# An antibody Fv against a tail fiber assembly protein

The binder covers a mixed surface on a tail fiber assembly protein from Enterobacterales. Helices contribute aromatic side chains, the N-terminus lies at one edge, and a long, proline-rich loop offers a tryptophan, acidic residues and exposed backbone. All structures and binding effects here are model predictions, and experiments could show otherwise.

Target: KPHFVATFRAKADSEISWRQDAVDAGIATDEETSTLTQWKKYRVLLMRVDTSTAPDIEWPTPPAAQAR

Starting Fv: VH: EVQLVQSGAEVKKPGDSLKISCKGSGYNFAKKVIGWVRQKPGKGLEWMGIIFIPFEVTRYSPSSLGQVSISVDKSISTAYLQWSSLKASDTAMYYCARLNTRVLGGEVYMWFDYWGQGTLVTVSS VL: QSVLTQPPSVSAAPGQKVTISCSGSNSNIGSNYVSWYQQLPETAPKLLIYENNKRPSGIPDRFSGSKSGTSATLGITGLQTGDEADYYCGTNINEDIPPVFGTGTKVTVL

Backbone model:
Amino acid sequence: KPHFVATFRAKADSEISWRQDAVDAGIATDEETSTLTQWKKYRVLLMRVDTSTAPDIEWPTPPAAQAR
Amino acid sequence: EVQLVQSGAEVKKPGDSLKISCKGSGYNFAKKVIGWVRQKPGKGLEWMGIIFIPFEVTRYSPSSLGQVSISVDKSISTAYLQWSSLKASDTAMYYCARLNTRVLGGEVYMWFDYWGQGTLVTVSS
Amino acid sequence: QSVLTQPPSVSAAPGQKVTISCSGSNSNIGSNYVSWYQQLPETAPKLLIYENNKRPSGIPDRFSGSKSGTSATLGITGLQTGDEADYYCGTNINEDIPPVFGTGTKVTVL
Repeated sequence: KPHFVATFRAKADSEISWRQDAVDAGIATDEETSTLTQWKKYRVLLMRVDTSTAPDIEWPTPPAAQAR
Repeated sequence: EVQLVQSGAEVKKPGDSLKISCKGSGYNFAKKVIGWVRQKPGKGLEWMGIIFIPFEVTRYSPSSLGQVSISVDKSISTAYLQWSSLKASDTAMYYCARLNTRVLGGEVYMWFDYWGQGTLVTVSS
Repeated sequence: QSVLTQPPSVSAAPGQKVTISCSGSNSNIGSNYVSWYQQLPETAPKLLIYENNKRPSGIPDRFSGSKSGTSATLGITGLQTGDEADYYCGTNINEDIPPVFGTGTKVTVL
């Protein structure tokens, strides 16, 4: 079973990837663009937790999942 | 200031349902992890499961899997432990505890840093 | 199935030192951090030691922890009547290794 951080990052990567494609192709909706920003922020925060050795972590909350 | 306040003692019969609660305060409840630990009369501590609150991801011990459910209501900073059908062997003190966390080598390590006062559940016919 | 083994009881007079052993295996203590918890009579457990030898704020330095190989030790110096309690070792919850608690040790102050 994959580790927590790897699982959470993979979800973020997946949610970012197709929304970034929509932006790059010039066909993203406003909702897709806004959600993309939220996922990118979440992934950065998750990376900072993953690379920190400090205890007392406050874990970032992922954006609400949405069906494609 | 970190506090975990649990619901009161329960006296139940086999087959009854039950939901006990654990309210956290003095910290950012929604960004932490809560675990449940039971202690049967005269016995030691036994881990039951955890909930990773930001992601609402649960993990259960083998003895608890399928026997009990862990959930959370973030809006009121409260975690729950719930049985659909209690057994006499469920008689125990139930503690909730906050888990401190650290990431090392991509792995999450957790330990119990603050504990609730306990909820005594007695199940007898 | 792995269980951390502790002596059932230890005792000493006030002011003396006690040590509590916690024996495990390569798959638990040998590859994970150890914590210690104090359970005073009729109360909830309290964290004493985390990450083998670290004390949280508010825990006096007469409580100490160490780990070597597959074993861990809690030391209590300057024993006081208020230290009379059950003490449990435990491994961290780790994603690959389920957490285990020790069997518990009752400390009696003579």

Numbering runs sequentially along each chain rather than following an antibody scheme. Each mutant is built on and compared with the reference, the best design up to that point.

## Heavy-chain K31L/V108S

Heavy-chain K31 lies against target E58 and pairs its backbone with that of target W59, while V108 rests on target F4 and W59. Predicted binding is weaker with both replaced.

L31 keeps the lysine's contacts, but S108 only grazes the two rings, and heavy-chain F52 and F55 lose target F4 and W59, respectively. A small polar serine probably loosens this aromatic cluster, though removing a positive charge near E58 may also matter.

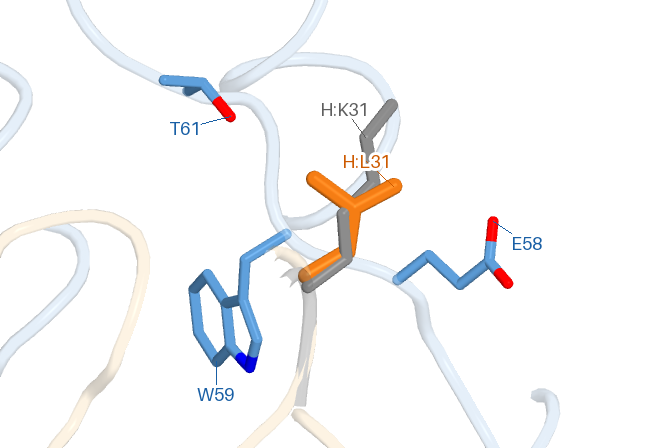
Heavy-chain K31L beside target E58, W59 and T61, with the old side chain in gray, the new one in orange and the target in blue. In every panel, a dashed line is a polar contact in that particular model; the text follows the consensus of the predictions, so the two can differ.

## Heavy-chain F55Y/L104G

Heavy-chain F55 sits among target F8, Y42, W59 and P62, and L104 touches target T53. The pair weakens predicted binding.

Y55 retains those neighbors and adds hydrogen bonds to target Y42 and the P60 backbone. G104 gives up T53, and heavy-chain E107 leaves target H3. Glycine may make CDR-H3 too flexible, but the two effects cannot be separated.

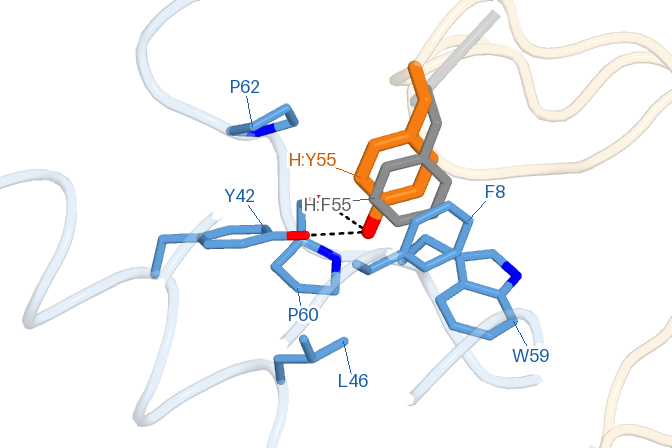
Heavy-chain F55Y among target F8, Y42, W59, P60 and P62.

## Heavy-chain F52K

Heavy-chain F52 spans the rings of target F4, F8 and W59. With lysine there, predicted binding is much weaker.

The complex cannot be modelled reliably, so there are no new contacts to interpret. Burying a charge in this hydrophobic patch is the likely cost.

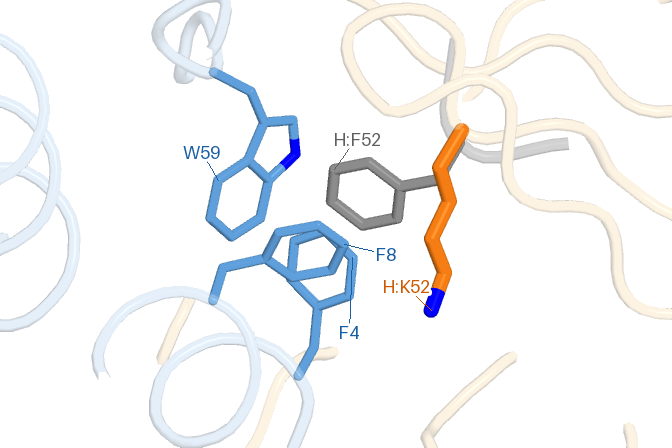
Heavy-chain F52K with target F4, F8 and W59.

## Heavy-chain N28I

Heavy-chain N28 only brushes target E58. Isoleucine leaves predicted binding about the same, and the reference stands.

I28 is equally peripheral, which probably explains why trading a polar side chain for a hydrophobic one matters so little.

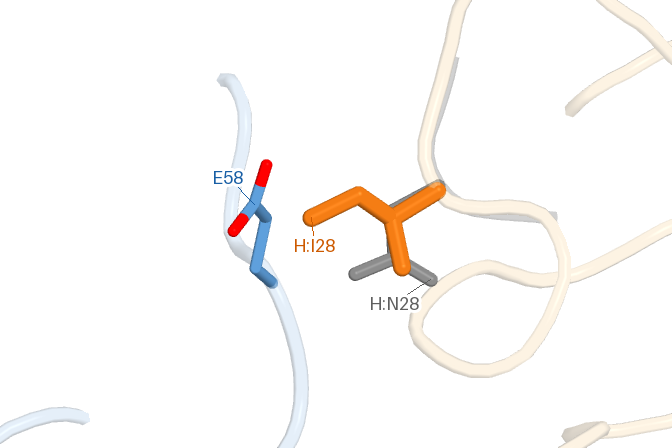
Heavy-chain N28I near target E58.

## Heavy-chain F52L/F55I

These heavy-chain phenylalanines share target F8 and W59, with F52 also reaching target F4, and F55 reaching Y42 and P62. The mutant is predicted to bind much more weakly.

L52 holds F4 and F8, I55 holds only F8, and neither reaches W59. Contacts with target T53, H3 and F4 also disappear elsewhere. The smaller aliphatic side chains seem to underfill the site.

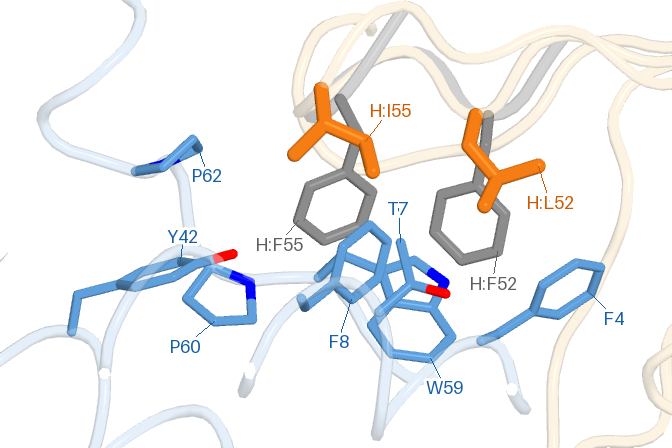
Heavy-chain F52L and F55I facing target F4, F8, Y42, W59 and P62.

## Heavy-chain N28K/P54F

Heavy-chain N28 sits at the fringe of target E58, and P54 lies against target W59. Predicted binding becomes far weaker.

K28 forms a salt bridge with E58, while F54 leaves W59 for target T61 and P62. The salt bridge may be too exposed to repay the loss of a compact proline that both touches the tryptophan and stiffens CDR-H2.

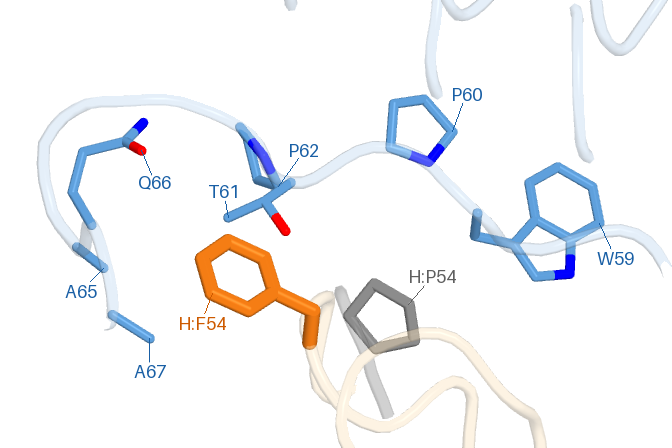
Heavy-chain P54F along target W59, P60, T61 and P62.

## Heavy-chain K32R/V103I

Heavy-chain K32 hydrogen-bonds to the backbone of target D56 and I57, and V103 contacts target D50 and W59. Predicted binding is stronger, and this mutant becomes the reference.

R32 lies along target D56 and E58 and forms salt bridges with both, while I103 shifts to target V49 and I57. Arginine's broad charged group suits the acidic pair, and isoleucine reaches further into a hydrophobic area. Either could outweigh the contacts lost at heavy-chain N100, T101 and L104.

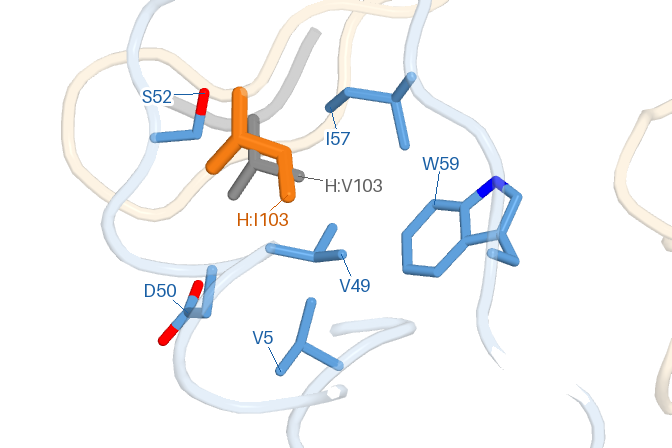
Heavy-chain V103I surrounded by target V49, D50, I57 and W59.

## Heavy-chain R102L/D113K

Heavy-chain R102 touches target T53 and P55 and hydrogen-bonds to the T53 backbone. D113 sits near the like charge of target D56. Together, the substitutions make predicted binding much weaker.

L102 keeps the packing without the hydrogen bond, and K113 finds no lasting partner. Heavy-chain N100 also loses its bond to the D56 backbone. Despite some gains nearby, CDR-H3 probably grips the target loop less well, and any relief of repulsion does not compensate.

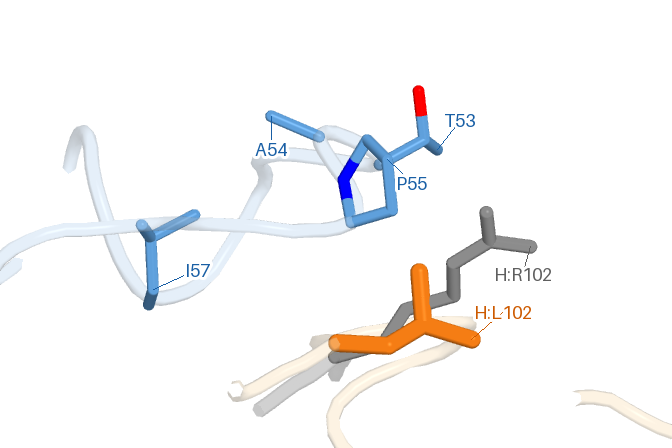
Heavy-chain R102L beside target T53, A54, P55 and I57.

## Heavy-chain V57T/light-chain D96Y

In the reference, heavy-chain V57 rests on target F8, and light-chain D96 skims target P2 and F4. The result is weaker predicted binding.

T57 hardly reaches F8. Y96 lies against target H3 and hydrogen-bonds to it, while heavy-chain E107 loses H3. Despite added packing elsewhere, the tyrosine may merely exchange one contact for another, and threonine is a more polar partner for F8.

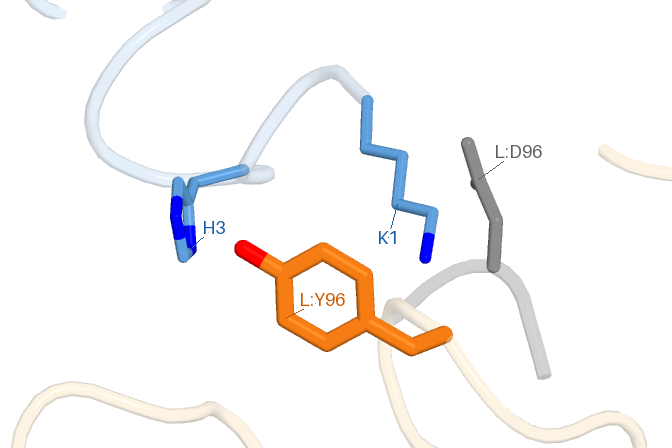
Light-chain D96Y near target K1 and H3, with the old binder overlaid on the new pose.

## Light-chain N94L

Light-chain N94, in CDR-L3, has no persistent contact with the target. Leucine strengthens predicted binding and is carried forward.

L94 makes no lasting contact either, but the heavy-chain G106 backbone gains a hydrogen bond to target H3, and light-chain D96 meets target K1. The benefit appears indirect, perhaps through repositioned loops.

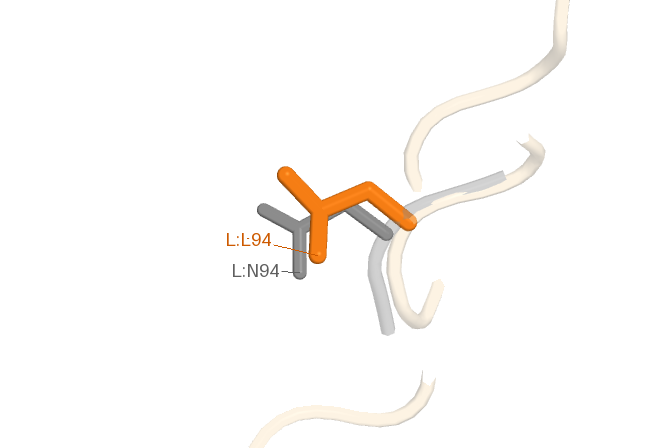
Light-chain N94L, with no target residue close enough to draw.

## Heavy-chain F55Q/light-chain I93Q

Heavy-chain F55 still contacts target F8, Y42, W59 and P62, whereas light-chain I93 has no regular target partner. This mutant is predicted to bind more strongly and takes over as the reference.

Q55 keeps F8 and P62 and hydrogen-bonds to target Y42 and the P60 backbone. Q93 stays off the target. Heavy-chain I50, P54 and N100 gain contacts with target F4, T61 and D56, respectively, while some with H3 and E58 lapse. An amide plausibly suits this partly polar rim. However, Y55 makes the same hydrogen bonds in a mutant with weaker predicted binding, and Q93 may contribute indirectly.

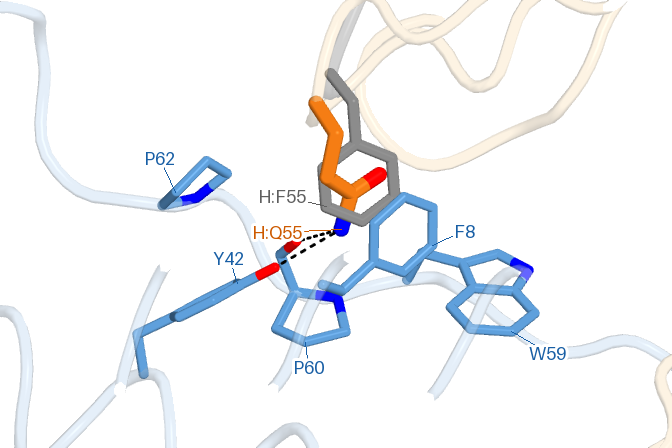
Heavy-chain F55Q among target F8, Y42, W59, P60 and P62.

## Heavy-chain F52L

Heavy-chain F52 continues to bridge target F4, F8 and W59. Leucine on its own gives weaker predicted binding.

L52 misses W59, and heavy-chain I50 and I103 lose target F4 and D50, respectively. Hydrophobicity alone appears insufficient: the breadth of the ring probably lets it span the patch.

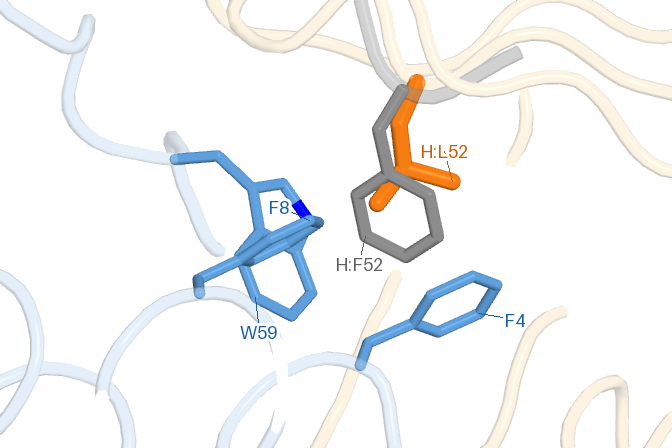
Heavy-chain F52L against target F4, F8 and W59.

## Heavy-chain P54Y/M110L

Heavy-chain P54 now touches target W59 and T61, and M110 touches target F4. Predicted binding is far weaker for this pair.

Like F54, Y54 trades W59 for target P62, and L110 scarcely reaches F4. Heavy-chain R32 also loses its salt bridge to target E58. A large ring at 54 seems a poor fit, although both mutants carrying one include another substitution.

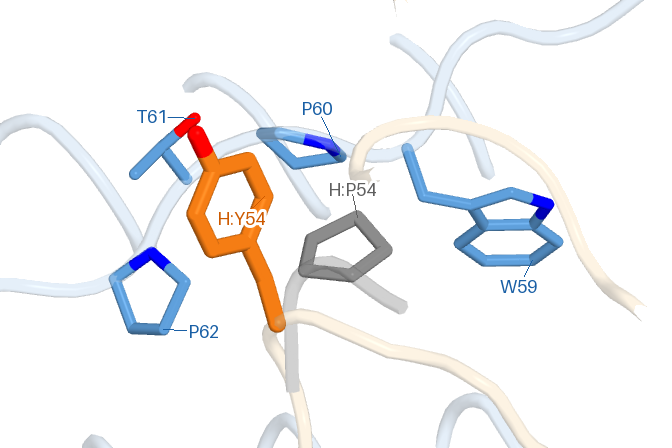
Heavy-chain P54Y along target W59, P60, T61 and P62.

## Heavy-chain I50S/Q55R

Heavy-chain I50 contacts target F4. Q55 lies between target F8 and P62, hydrogen-bonded to Y42 and the P60 backbone. Replacing both makes predicted binding much weaker.

S50 falls short of the target, and R55 keeps the packing but neither hydrogen bond. Heavy-chain P54 and V57 lose target T61 and F8, respectively. Arginine may be too long for the rim, while serine probably leaves a gap beside F4.

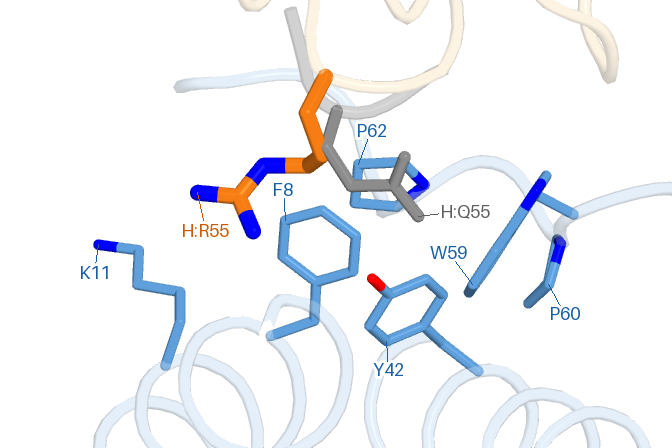
Heavy-chain Q55R with target F8, K11, Y42, P60 and P62.

## Heavy-chain R98Y/N100Q

Both heavy-chain residues engage target D56, R98 by a salt bridge and N100 by hydrogen bonds to its side chain and backbone. The mutant shows weaker predicted binding.

Y98 has no stable target contact, and Q100 touches D56 without hydrogen bonding. The aspartate probably favors a countercharge and a precisely placed amide, and this pair removes both.

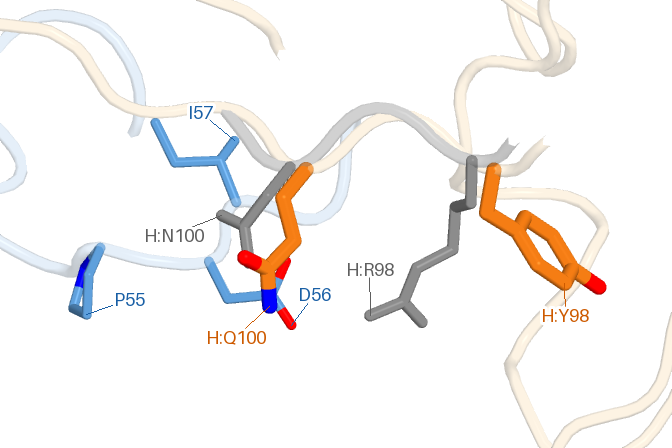
Heavy-chain R98Y and N100Q near target P55, D56 and I57.

## Heavy-chain A30L

Heavy-chain A30 makes only glancing contact with target T61. Predicted binding is essentially unchanged with leucine, so the reference stays.

L30 engages T61 no more closely, suggesting that the added bulk lies outside the interface.

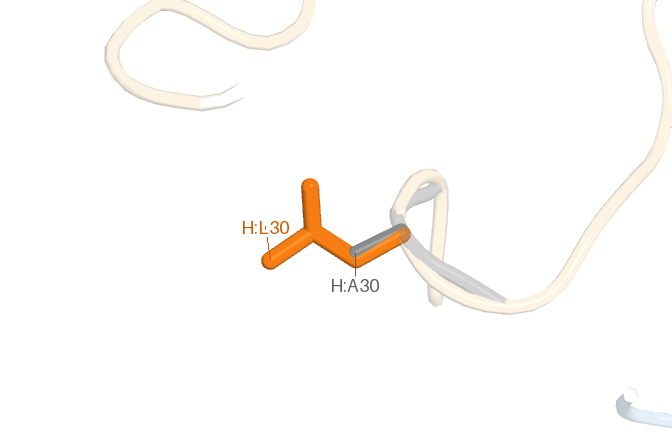
Heavy-chain A30L, with no target residue near enough to be shown.

## Heavy-chain F52L/G106E

Heavy-chain F52 covers target F4, F8 and W59, while G106 passes lightly by target H3, V5 and D50. The combination is much weaker in predicted binding.

This time L52 keeps W59 but loses F4, again failing to span the patch. E106 makes a backbone hydrogen bond with H3, but heavy-chain R32 loses its salt bridge to target E58. The drop exceeds that of F52L alone, so glutamate likely adds a cost, perhaps by constraining the loop or bringing negative charge near D50.

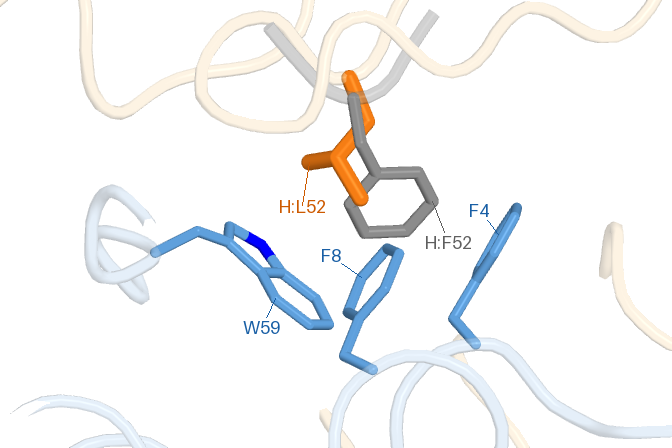
Heavy-chain F52L beside target F4, F8 and W59.

## Heavy-chain V57L

Heavy-chain V57 leans on target F8. Leucine makes little difference to predicted binding and is not kept.

L57 extends to target F4 and T7 as well as F8. The contacts do not explain why this wider reach brings no gain.

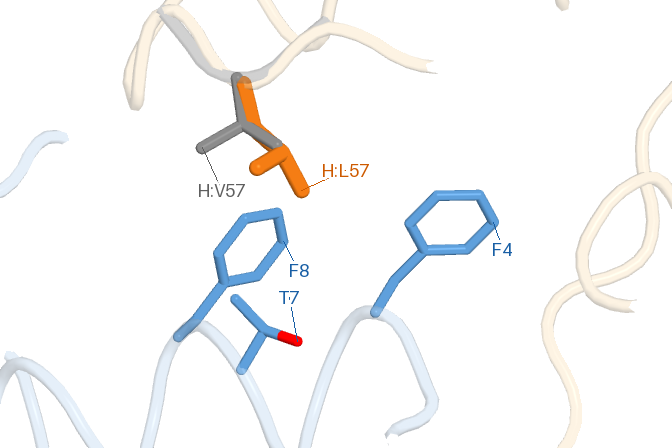
Heavy-chain V57L next to target F4, T7 and F8.

## The final design

The best design carries heavy-chain K32R/F55Q/V103I and light-chain I93Q/N94L. Its predicted binding is much stronger than that of the starting Fv, and its interface is modelled with confidence.

Final Fv: VH: EVQLVQSGAEVKKPGDSLKISCKGSGYNFAKRVIGWVRQKPGKGLEWMGIIFIPQEVTRYSPSSLGQVSISVDKSISTAYLQWSSLKASDTAMYYCARLNTRILGGEVYMWFDYWGQGTLVTVSS VL: QSVLTQPPSVSAAPGQKVTISCSGSNSNIGSNYVSWYQQLPETAPKLLIYENNKRPSGIPDRFSGSKSGTSATLGITGLQTGDEADYYCGTNQLEDIPPVFGTGTKVTVL

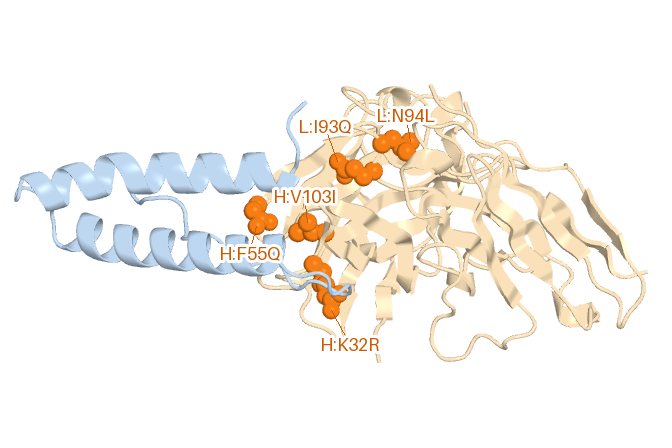
The whole final complex, with the target in pale blue, the binder in pale orange and side chains that differ from the start as orange spheres.

## What the predictions favor

Target F4, F8 and W59 form the hydrophobic center. The predictions favor a broad aromatic ring at heavy-chain 52, where leucine weakens and lysine greatly weakens computed binding. Around it, they favor a compact proline at 54 and hydrophobic side chains at 50, 57, 108 and 110. Isoleucine at heavy-chain 103 extends this packing to target V49 and I57.

The target loop from T53 to W59 calls for positive charge and hydrogen bonds. Heavy-chain R32 and R98 pair with D56, R32 also pairs with E58, and N100 binds D56 through its short amide. K31, T101 and R102 hold the loop's backbone. At the rim, heavy-chain Q55 reaches target Y42 and the P60 backbone. Most of these preferences rest on paired substitutions and are less certain than that for F52.

The predictions argue against a buried charge at heavy-chain 52, large rings at 54, small polar residues around the aromatic patch, and removing the partners of target D56. Extra hydrophobic bulk at heavy-chain 28, 30 or 57 brings no computed gain, whereas leucine at light-chain 94 helps without touching the target directly.